Researcher: The target is ribonuclease VapC from Methylobacteriaceae: MTGLLFFDTNLLIYAMDPRDPTRRAASMALIGQARTLRRLVVSPQILNECYRVLVHRLRLADAPSAARYLSAFHGACTAPLDVDTHRSAIELEARHGLSWWDSLAVASALQARCDHFVSEDLNDGQAIEALTVVNPFTWNARARLALI

The starting binder is an antibody Fv: VH: DVQLQESGPSLVKPSQTLSLTCSVTGDSVTKEVWSWIRKFPGNRLEYMGYVFSDGETHYNPSLKSRISITRDTSKNQYYLDLNSVTTEDTATYYCANAFFEYWGQGTLVTVSA VL: DIVLTQSPATLSVTPGNSVSLSCRASQSVKNHLHWYQQKSHESPRLLIKYAKQPASGIPSRFSGSGSGTDFTLSINSVETEDFGMYFCQQGETPNLTFGGGTKLEIK

Modelled complex:
Amino acid sequence: MTGLLFFDTNLLIYAMDPRDPTRRAASMALIGQARTLRRLVVSPQILNECYRVLVHRLRLADAPSAARYLSAFHGACTAPLDVDTHRSAIELEARHGLSWWDSLAVASALQARCDHFVSEDLNDGQAIEALTVVNPFTWNARARLALI
Amino acid sequence: DVQLQESGPSLVKPSQTLSLTCSVTGDSVTKEVWSWIRKFPGNRLEYMGYVFSDGETHYNPSLKSRISITRDTSKNQYYLDLNSVTTEDTATYYCANAFFEYWGQGTLVTVSA
Amino acid sequence: DIVLTQSPATLSVTPGNSVSLSCRASQSVKNHLHWYQQKSHESPRLLIKYAKQPASGIPSRFSGSGSGTDFTLSINSVETEDFGMYFCQQGETPNLTFGGGTKLEIK
Repeated sequence: MTGLLFFDTNLLIYAMDPRDPTRRAASMALIGQARTLRRLVVSPQILNECYRVLVHRLRLADAPSAARYLSAFHGACTAPLDVDTHRSAIELEARHGLSWWDSLAVASALQARCDHFVSEDLNDGQAIEALTVVNPFTWNARARLALI
Repeated sequence: DVQLQESGPSLVKPSQTLSLTCSVTGDSVTKEVWSWIRKFPGNRLEYMGYVFSDGETHYNPSLKSRISITRDTSKNQYYLDLNSVTTEDTATYYCANAFFEYWGQGTLVTVSA
Repeated sequence: DIVLTQSPATLSVTPGNSVSLSCRASQSVKNHLHWYQQKSHESPRLLIKYAKQPASGIPSRFSGSGSGTDFTLSINSVETEDFGMYFCQQGETPNLTFGGGTKLEIK
């Protein structure tokens, strides 16, 4: 009944980041709820960006630990990242003025027919084609995502 | 098509409990967050409370412990109980979804002796 | 509580002219400011969500602007069906609040 939720890279990072326990707890809860309902979607871009941040930029995990963590998302990695995604991202960047990496993630989410794009970095409530952006750290985010 | 319809008494005496029902059609009461709002004479709107899909509630602090919002999933309805009413509770009461996209028609409730 | 102050309280306009309605918040609500229309004997109708996004089915003559504490609803070329009450509402905090309203009436 309720649609698919595309999760931006930062949500996966916050769940592993002890430096911000509030965002960590909220991200873990949202990821857990979305997975239980089989509504969680990511793309290969999200997994790759998360690995780079965890292992190389922030050093919150070593490579084996990051690989184990990210493997839990392989079943949710149903959004494509192919030539059609690339072409769509170019059009989205021109139409909506998003950054390149956001345009690519949004293109993947649209191709997977997601209803919501869960992201702190985009404008909360923004409509991008058929997607609605929800900032997961607003007080009513779970209600807007139909998770409660 | 989601439709909401309020029902209940139009006249309540002071100190009694005001009880209203919202009947929901076109969607399940368990799939969304449902709210009560009231409009006082003079066009002032006041948020009263929500019931969430898991049954938890949030209430306007000004209504404190005299408000209760509950639901009956088998009837696809949710309810407002407002205890210890006074004439200041005279208002048109609306049910609506949490994001106020769908509203009921409203029901005027007058509190008088 | 976040107080929303709407001005003017009443706005008289000749159909065809354009108007702007103001809503000021007592503290920042970011973009969590929404606009509703309520005509006589009707329920409120969502016009603008998240400060600037028209709700589904809303005519293009309605637009919203602003962020933080100062917000504007604009109606270009007012039509006769537009007369009625207009309310802003903030959703930044769980205790949602509404503005006092602006009455749009025929001049």

Where do they meet?

Modeller: Every structure and outcome here is computed, not measured. H: and L: mark the binder's heavy and light chains, unprefixed residues are the target's, and numbering is sequential along each chain.

Trp139, in a target loop, is surrounded by H:Tyr50, L:Pro94 and L:Leu96. L:Asn31, L:His32, L:Tyr50 and L:Gln53 hold the stretch at Asp124 and Gly125. H:Phe99 lies against helical Ala143 and Arg144, while CDR-H2 reaches the terminal Ile148.

Researcher: Does swapping H:Phe99 to Leu, L:Asn31 to Tyr, L:Thr93 to Ile and L:Leu96 to Val impair binding?

Modeller: Yes, predicted binding is severely impaired. Originally, H:Phe99 covers the helix, L:Asn31 hydrogen-bonds to the Asp124 backbone, and the other two contact Trp139. Smaller side chains at H:99 and L:96 may leave gaps, but the variant has no reliable pose to confirm that.

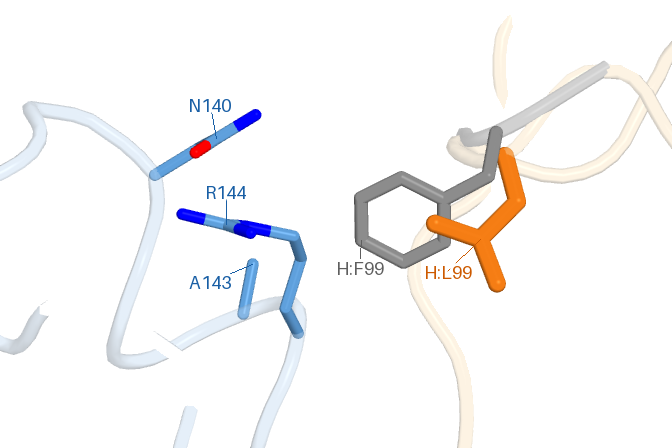
H:Phe99 to Leu, overlaid on the earlier pose, with the old side chain gray, the new one orange, and target Asn140, Ala143 and Arg144 blue. In every panel, a dashed line is a polar contact in that particular model; only those that persist from model to model count as bonds in the text.

Researcher: Does binding survive L:Tyr50 to Lys and L:Gly91 to Ser intact?

Modeller: No, it is predicted to weaken sharply, and the pose becomes uncertain. The tyrosine rests on Asp124 and Gly125 and hydrogen-bonds to Arg144, which lysine might repel. Serine could also disturb the backbone hydrogen bond from L:91 to Trp139.

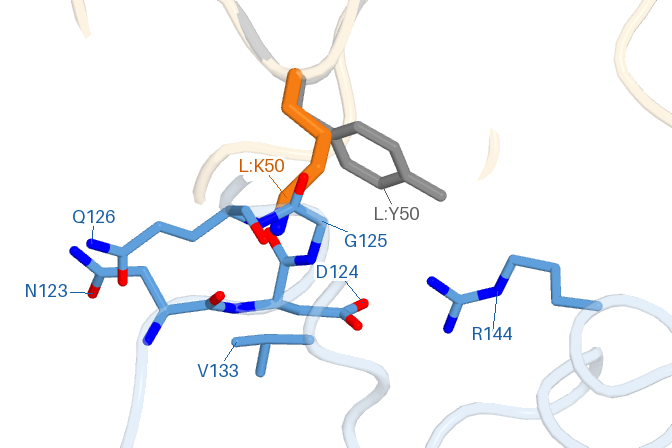
L:Tyr50 to Lys, overlaid on the earlier pose beside Asp124, Gly125 and Arg144.

Researcher: Is a variant with H:Asp27 to Phe, H:Phe99 to Tyr, L:Tyr50 to His and L:Gly91 to Ile worth pursuing?

Modeller: No, it is expected to bind far worse. H:Asp27 has no stable contact, but the other swaps alter partners of the helix, Asp124 and Trp139 at once. Without a dependable pose, the cause stays open.

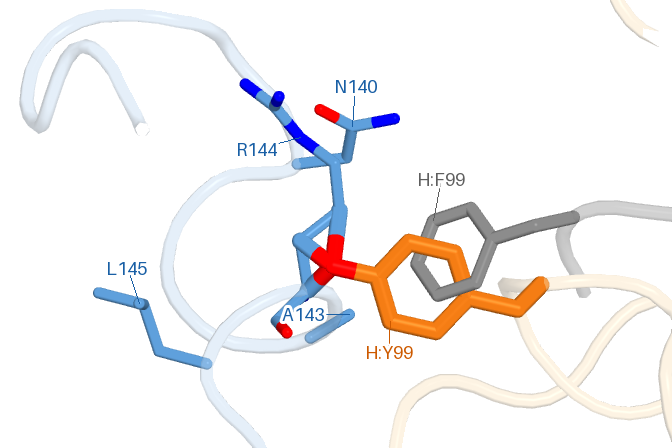
H:Phe99 to Tyr near Asn140, Ala143 and Arg144.

Researcher: Tell me whether L:Gly91 to Asp with L:Pro94 to Lys affects binding.

Modeller: It seems to: predicted binding improves, making this the working design. L:Asp91 keeps the backbone hydrogen bond to Trp139 and adds one to Asn140, whose amide suits a carboxylate. L:Lys94 lies against Trp139 as proline did, plausibly through its long hydrocarbon stem. Either swap could be responsible.

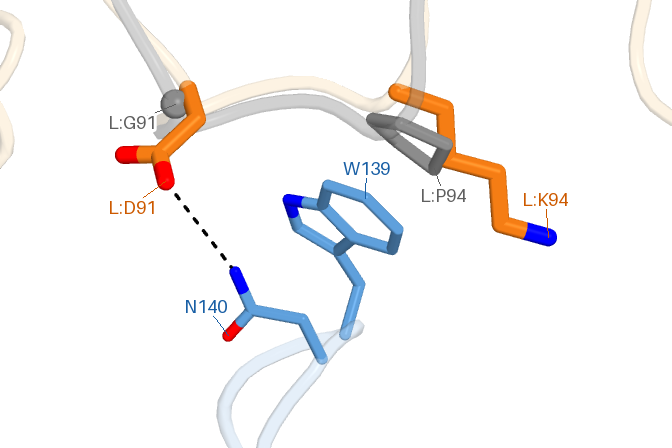
L:Gly91 to Asp and L:Pro94 to Lys beside Trp139 and Asn140.

Researcher: Do H:Asp54 to Trp and L:Glu92 to Tyr impair binding?

Modeller: Yes, modelled binding is weaker. The tryptophan reaches Arg142 where aspartate had no lasting contact, and L:92 only grazes Trp139 either way. However, H:Ser53 loses its hydrogen bond to the Ile148 backbone, and some packing on Asn140 and Arg144 disappears, perhaps outweighing the gain.

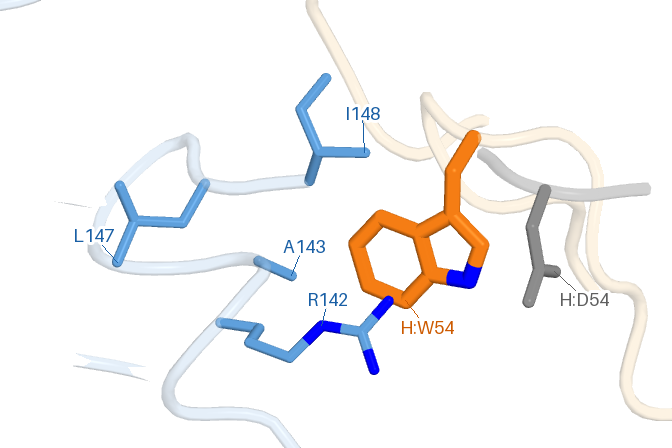
H:Asp54 to Trp near Arg142, Leu147 and Ile148.

Researcher: Does binding survive H:Ser53 to His and H:Phe99 to Gln?

Modeller: Yes, it is predicted to be about the same, so the working design stands. Histidine trades serine's hydrogen bond to the Ile148 backbone for one to the Leu147 backbone and touches both residues. Glutamine keeps Arg144 but gives up phenylalanine's contacts with Asn140 and Ala143. Gain and loss may cancel.

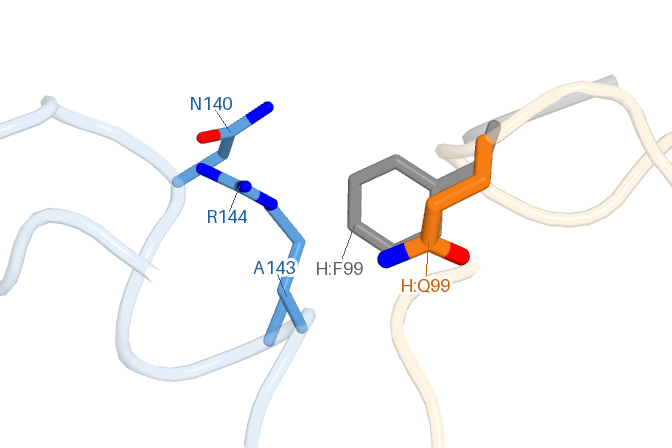
H:Phe99 to Gln beside Asn140, Ala143 and Arg144.

Researcher: Is it worth combining H:Ser53 to His, H:Asp54 to Trp, H:Ala98 to Met and H:Phe99 to Gln?

Modeller: Yes, computed binding is better, and all four enter the working design. Methionine's flexible, nonpolar chain reaches Trp139, Asn140 and Ala143, where alanine made no consistent contact. H:His53 bonds to the Leu147 backbone, and H:Trp54 spans Arg142 and Ile148. Meanwhile, H:Gln99 hardly reaches Arg144, and L:Asp91 loses its Asn140 bond. Only methionine is newly tried, but the benefit may depend on the combination.

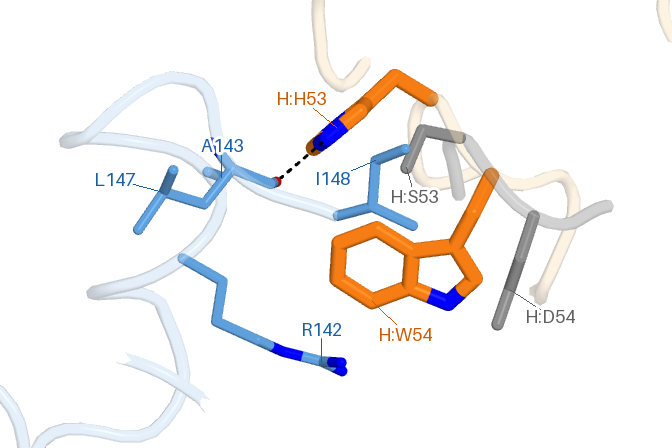
H:Ser53 to His and H:Asp54 to Trp near Arg142, Leu147 and Ile148.

Researcher: Tell me whether H:Trp54 to Leu, L:Asn31 to Lys, L:His32 to Tyr and L:Tyr50 to Asn affect binding.

Modeller: They seem to: predicted binding falls steeply. L:Asn50 merely brushes Asp124 and Gly125 and lacks the Arg144 bond. L:Lys31 and L:Gln53 no longer bond to the target backbone, though L:Tyr32 still bonds to Asp124. H:Leu54 holds Ile148 but loses Arg142. New backbone bonds from CDR-H2 apparently cannot compensate.

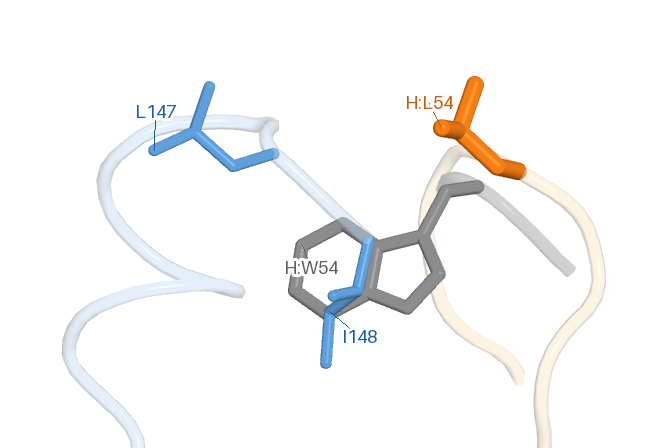
H:Trp54 to Leu beside Leu147 and Ile148, with the old binder overlaid on the new pose.

Researcher: Do H:Val33 to Trp, L:Thr93 to Asp, L:Lys94 to Leu and L:Leu96 to Ile impair binding?

Modeller: Yes, greatly in the prediction, and no trustworthy pose emerges. Valine only skims Ala143, but tryptophan may be too bulky there. The light-chain swaps all border Trp139 and could reshape its pocket.

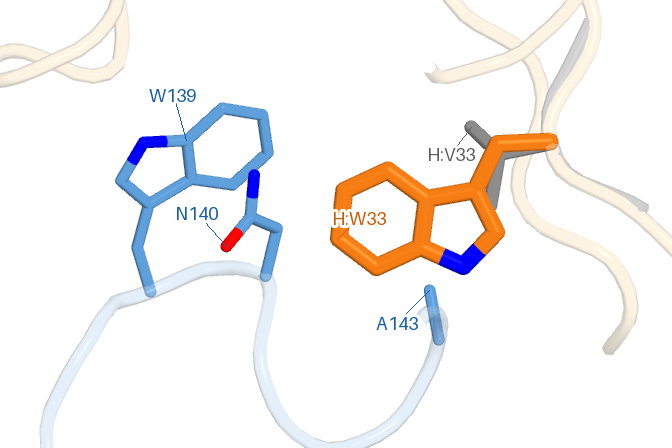
H:Val33 to Trp, overlaid on the earlier pose near Trp139, Asn140 and Ala143.

Researcher: Does binding come through H:Tyr50 to Phe and L:Glu92 to Pro intact?

Modeller: No, it is computed to be far weaker, with the pose unresolved. Phenylalanine retains the ring that meets Trp139, and the glutamate scarcely touches that residue, so the old contacts explain little. Proline might distort CDR-L3 by restricting its backbone.

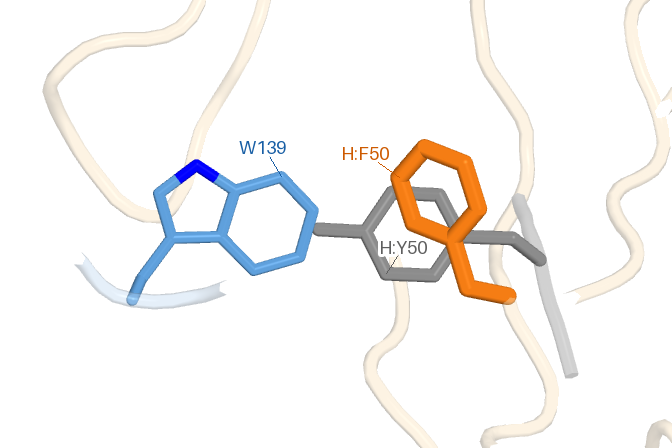
H:Tyr50 to Phe beside Trp139.

Researcher: Is the variant with H:Phe52 to Leu, H:His53 to Trp, H:Trp54 to Ile and L:Gln53 to Asn worth pursuing?

Modeller: No, it is predicted to bind worse. H:52 is marginal either way, while H:53 and H:54 settle on Ile148, losing the Leu147 bond and Arg142 contact. The shorter L:Asn53 keeps the Gly125 backbone bond but misses Gln126 and Ala127, so reach may matter.

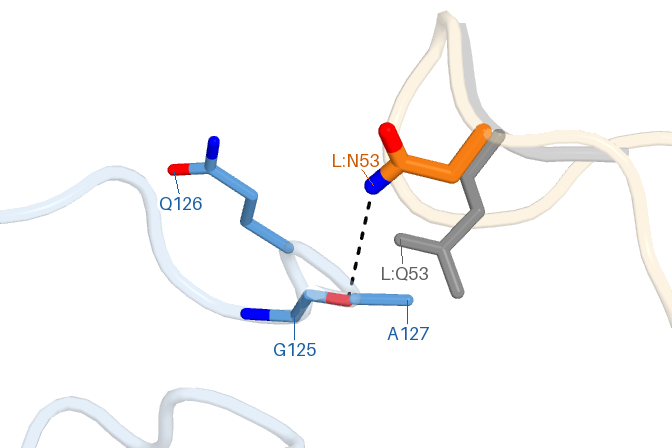
L:Gln53 to Asn beside Gly125, Gln126 and Ala127.

Researcher: Tell me whether H:Met98 to Glu with L:Lys94 to Met changes binding.

Modeller: It seems to: modelled binding is much weaker, and the binder cannot be placed reliably. Both original residues press on Trp139. Burying glutamate's charge there is a plausible cost, though the lysine swap may contribute.

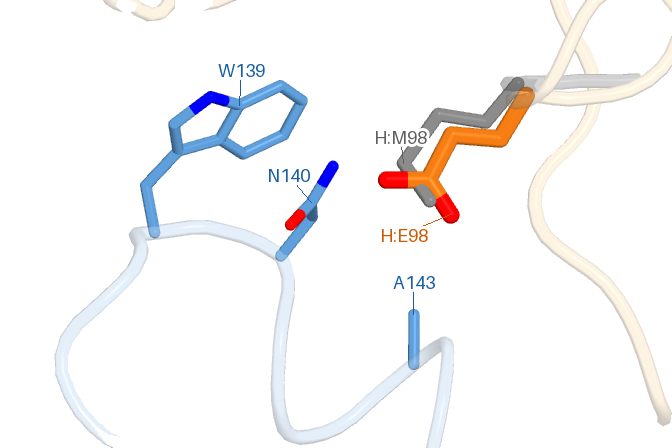
H:Met98 to Glu, overlaid on the earlier pose near Trp139, Asn140 and Ala143.

Researcher: Do H:Tyr50 to Phe and L:Tyr50 to Arg impair binding?

Modeller: Yes, a large loss is predicted. H:Phe50 still meets Trp139, but L:Arg50 keeps only Gly125, losing Asp124 and Arg144, and L:Gln53 loses its bonds to the target backbone. That suggests trouble on the light chain, possibly repulsion from Arg144.

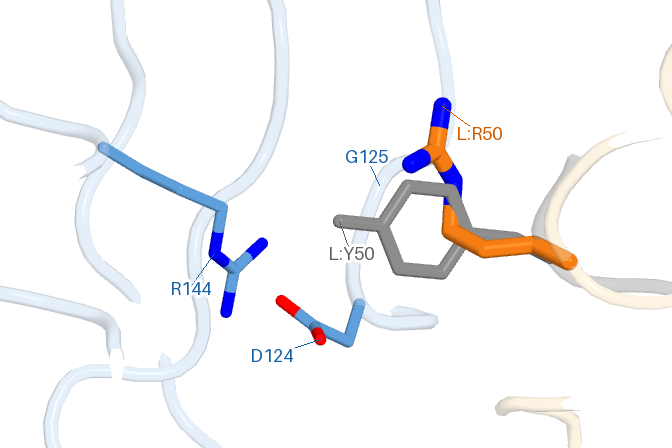
L:Tyr50 to Arg near Asp124, Gly125 and Arg144.

Researcher: Does binding survive H:Tyr50 to Arg, H:Phe52 to Ile, H:Gln99 to Pro and L:Tyr50 to His?

Modeller: No, expected binding drops heavily, leaving no credible pose. H:52 and H:99 make only glancing contacts beforehand, whereas the tyrosines cover Trp139 and Asp124. Replacing those rings may be costly, as may a proline in CDR-H3.

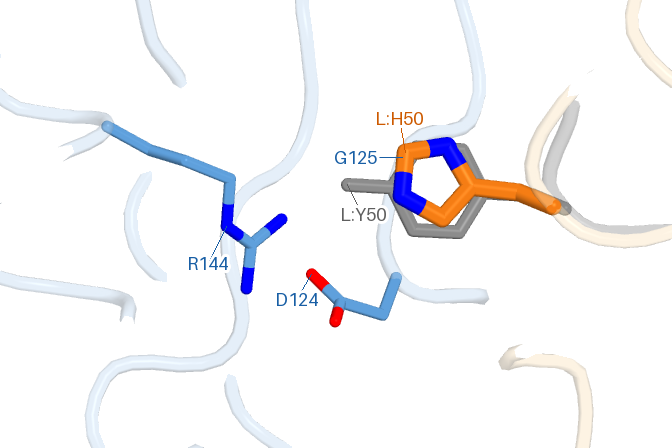
L:Tyr50 to His, overlaid on the earlier pose beside Asp124, Gly125 and Arg144.

Researcher: Is H:Val33 to Ser with H:Tyr50 to Phe worth pursuing?

Modeller: Yes, it is predicted to bind better, and both swaps are kept. The contacts don't explain why: serine grazes Ala143 as valine did, and phenylalanine meets Trp139 as tyrosine did. H:Met98 even loses Asn140, and L:Gln53 its Gly125 bond. The result does suggest that earlier losses involving H:Phe50 came from the accompanying swaps, unless serine compensates here.

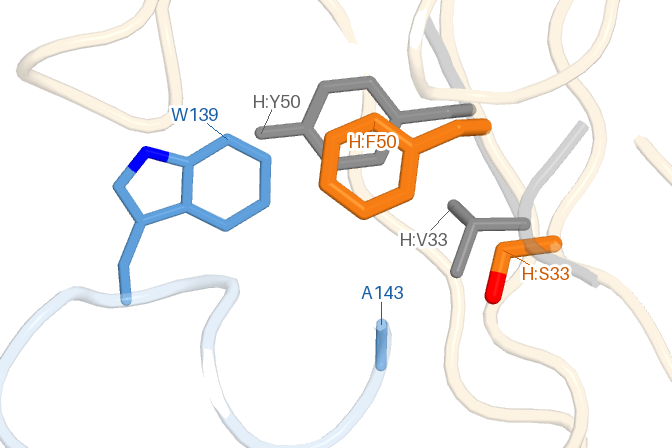
H:Tyr50 to Phe and H:Val33 to Ser near Trp139 and Ala143.

Researcher: Which design is best overall?

Modeller: This last working design: VH: DVQLQESGPSLVKPSQTLSLTCSVTGDSVTKESWSWIRKFPGNRLEYMGFVFHWGETHYNPSLKSRISITRDTSKNQYYLDLNSVTTEDTATYYCANMQFEYWGQGTLVTVSA VL: DIVLTQSPATLSVTPGNSVSLSCRASQSVKNHLHWYQQKSHESPRLLIKYAKQPASGIPSRFSGSGSGTDFTLSINSVETEDFGMYFCQQDETKNLTFGGGTKLEIK

It carries H:Ser33, H:Phe50, H:His53, H:Trp54, H:Met98, H:Gln99, L:Asp91 and L:Lys94. Its predicted binding is far better than the starting binder's, and its interface is modelled with confidence.

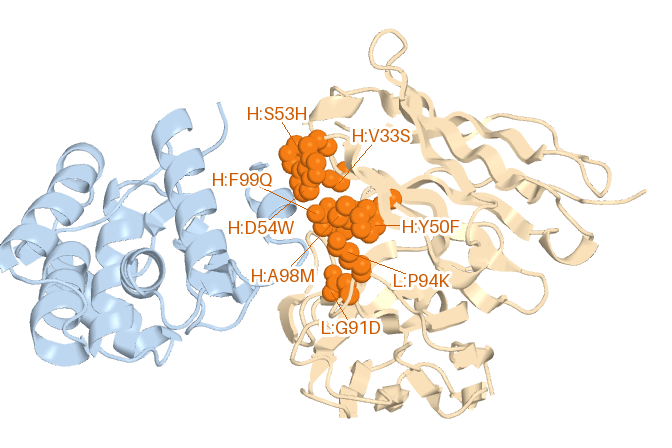
The final complex, with the target pale blue, the binder pale orange and side chains that differ from the start as orange spheres.

Researcher: What does this target want from a binder?

Modeller: Swaps always come in groups here, so individual preferences are inferences. The predictions favor enclosing Trp139 with aromatic rings at H:50 and H:52 and the aliphatic parts of H:Met98, L:Lys94 and L:Leu96, plus a backbone hydrogen bond from L:Asp91. Near the target's tail, they favor histidine at H:53, bonding to the Leu147 backbone, together with a broad ring at H:54 across Arg142 and Ile148.

From Asp124 to Ala127, they favor the hydrogen-bonding side chains L:Asn31, L:His32 and L:Gln53, along with L:Tyr50, which both packs there and bonds to Arg144. Every variant replacing that tyrosine fares far worse. More tentatively, the predictions argue against a negative charge at H:98, great bulk at H:33, and proline at L:92 or H:99.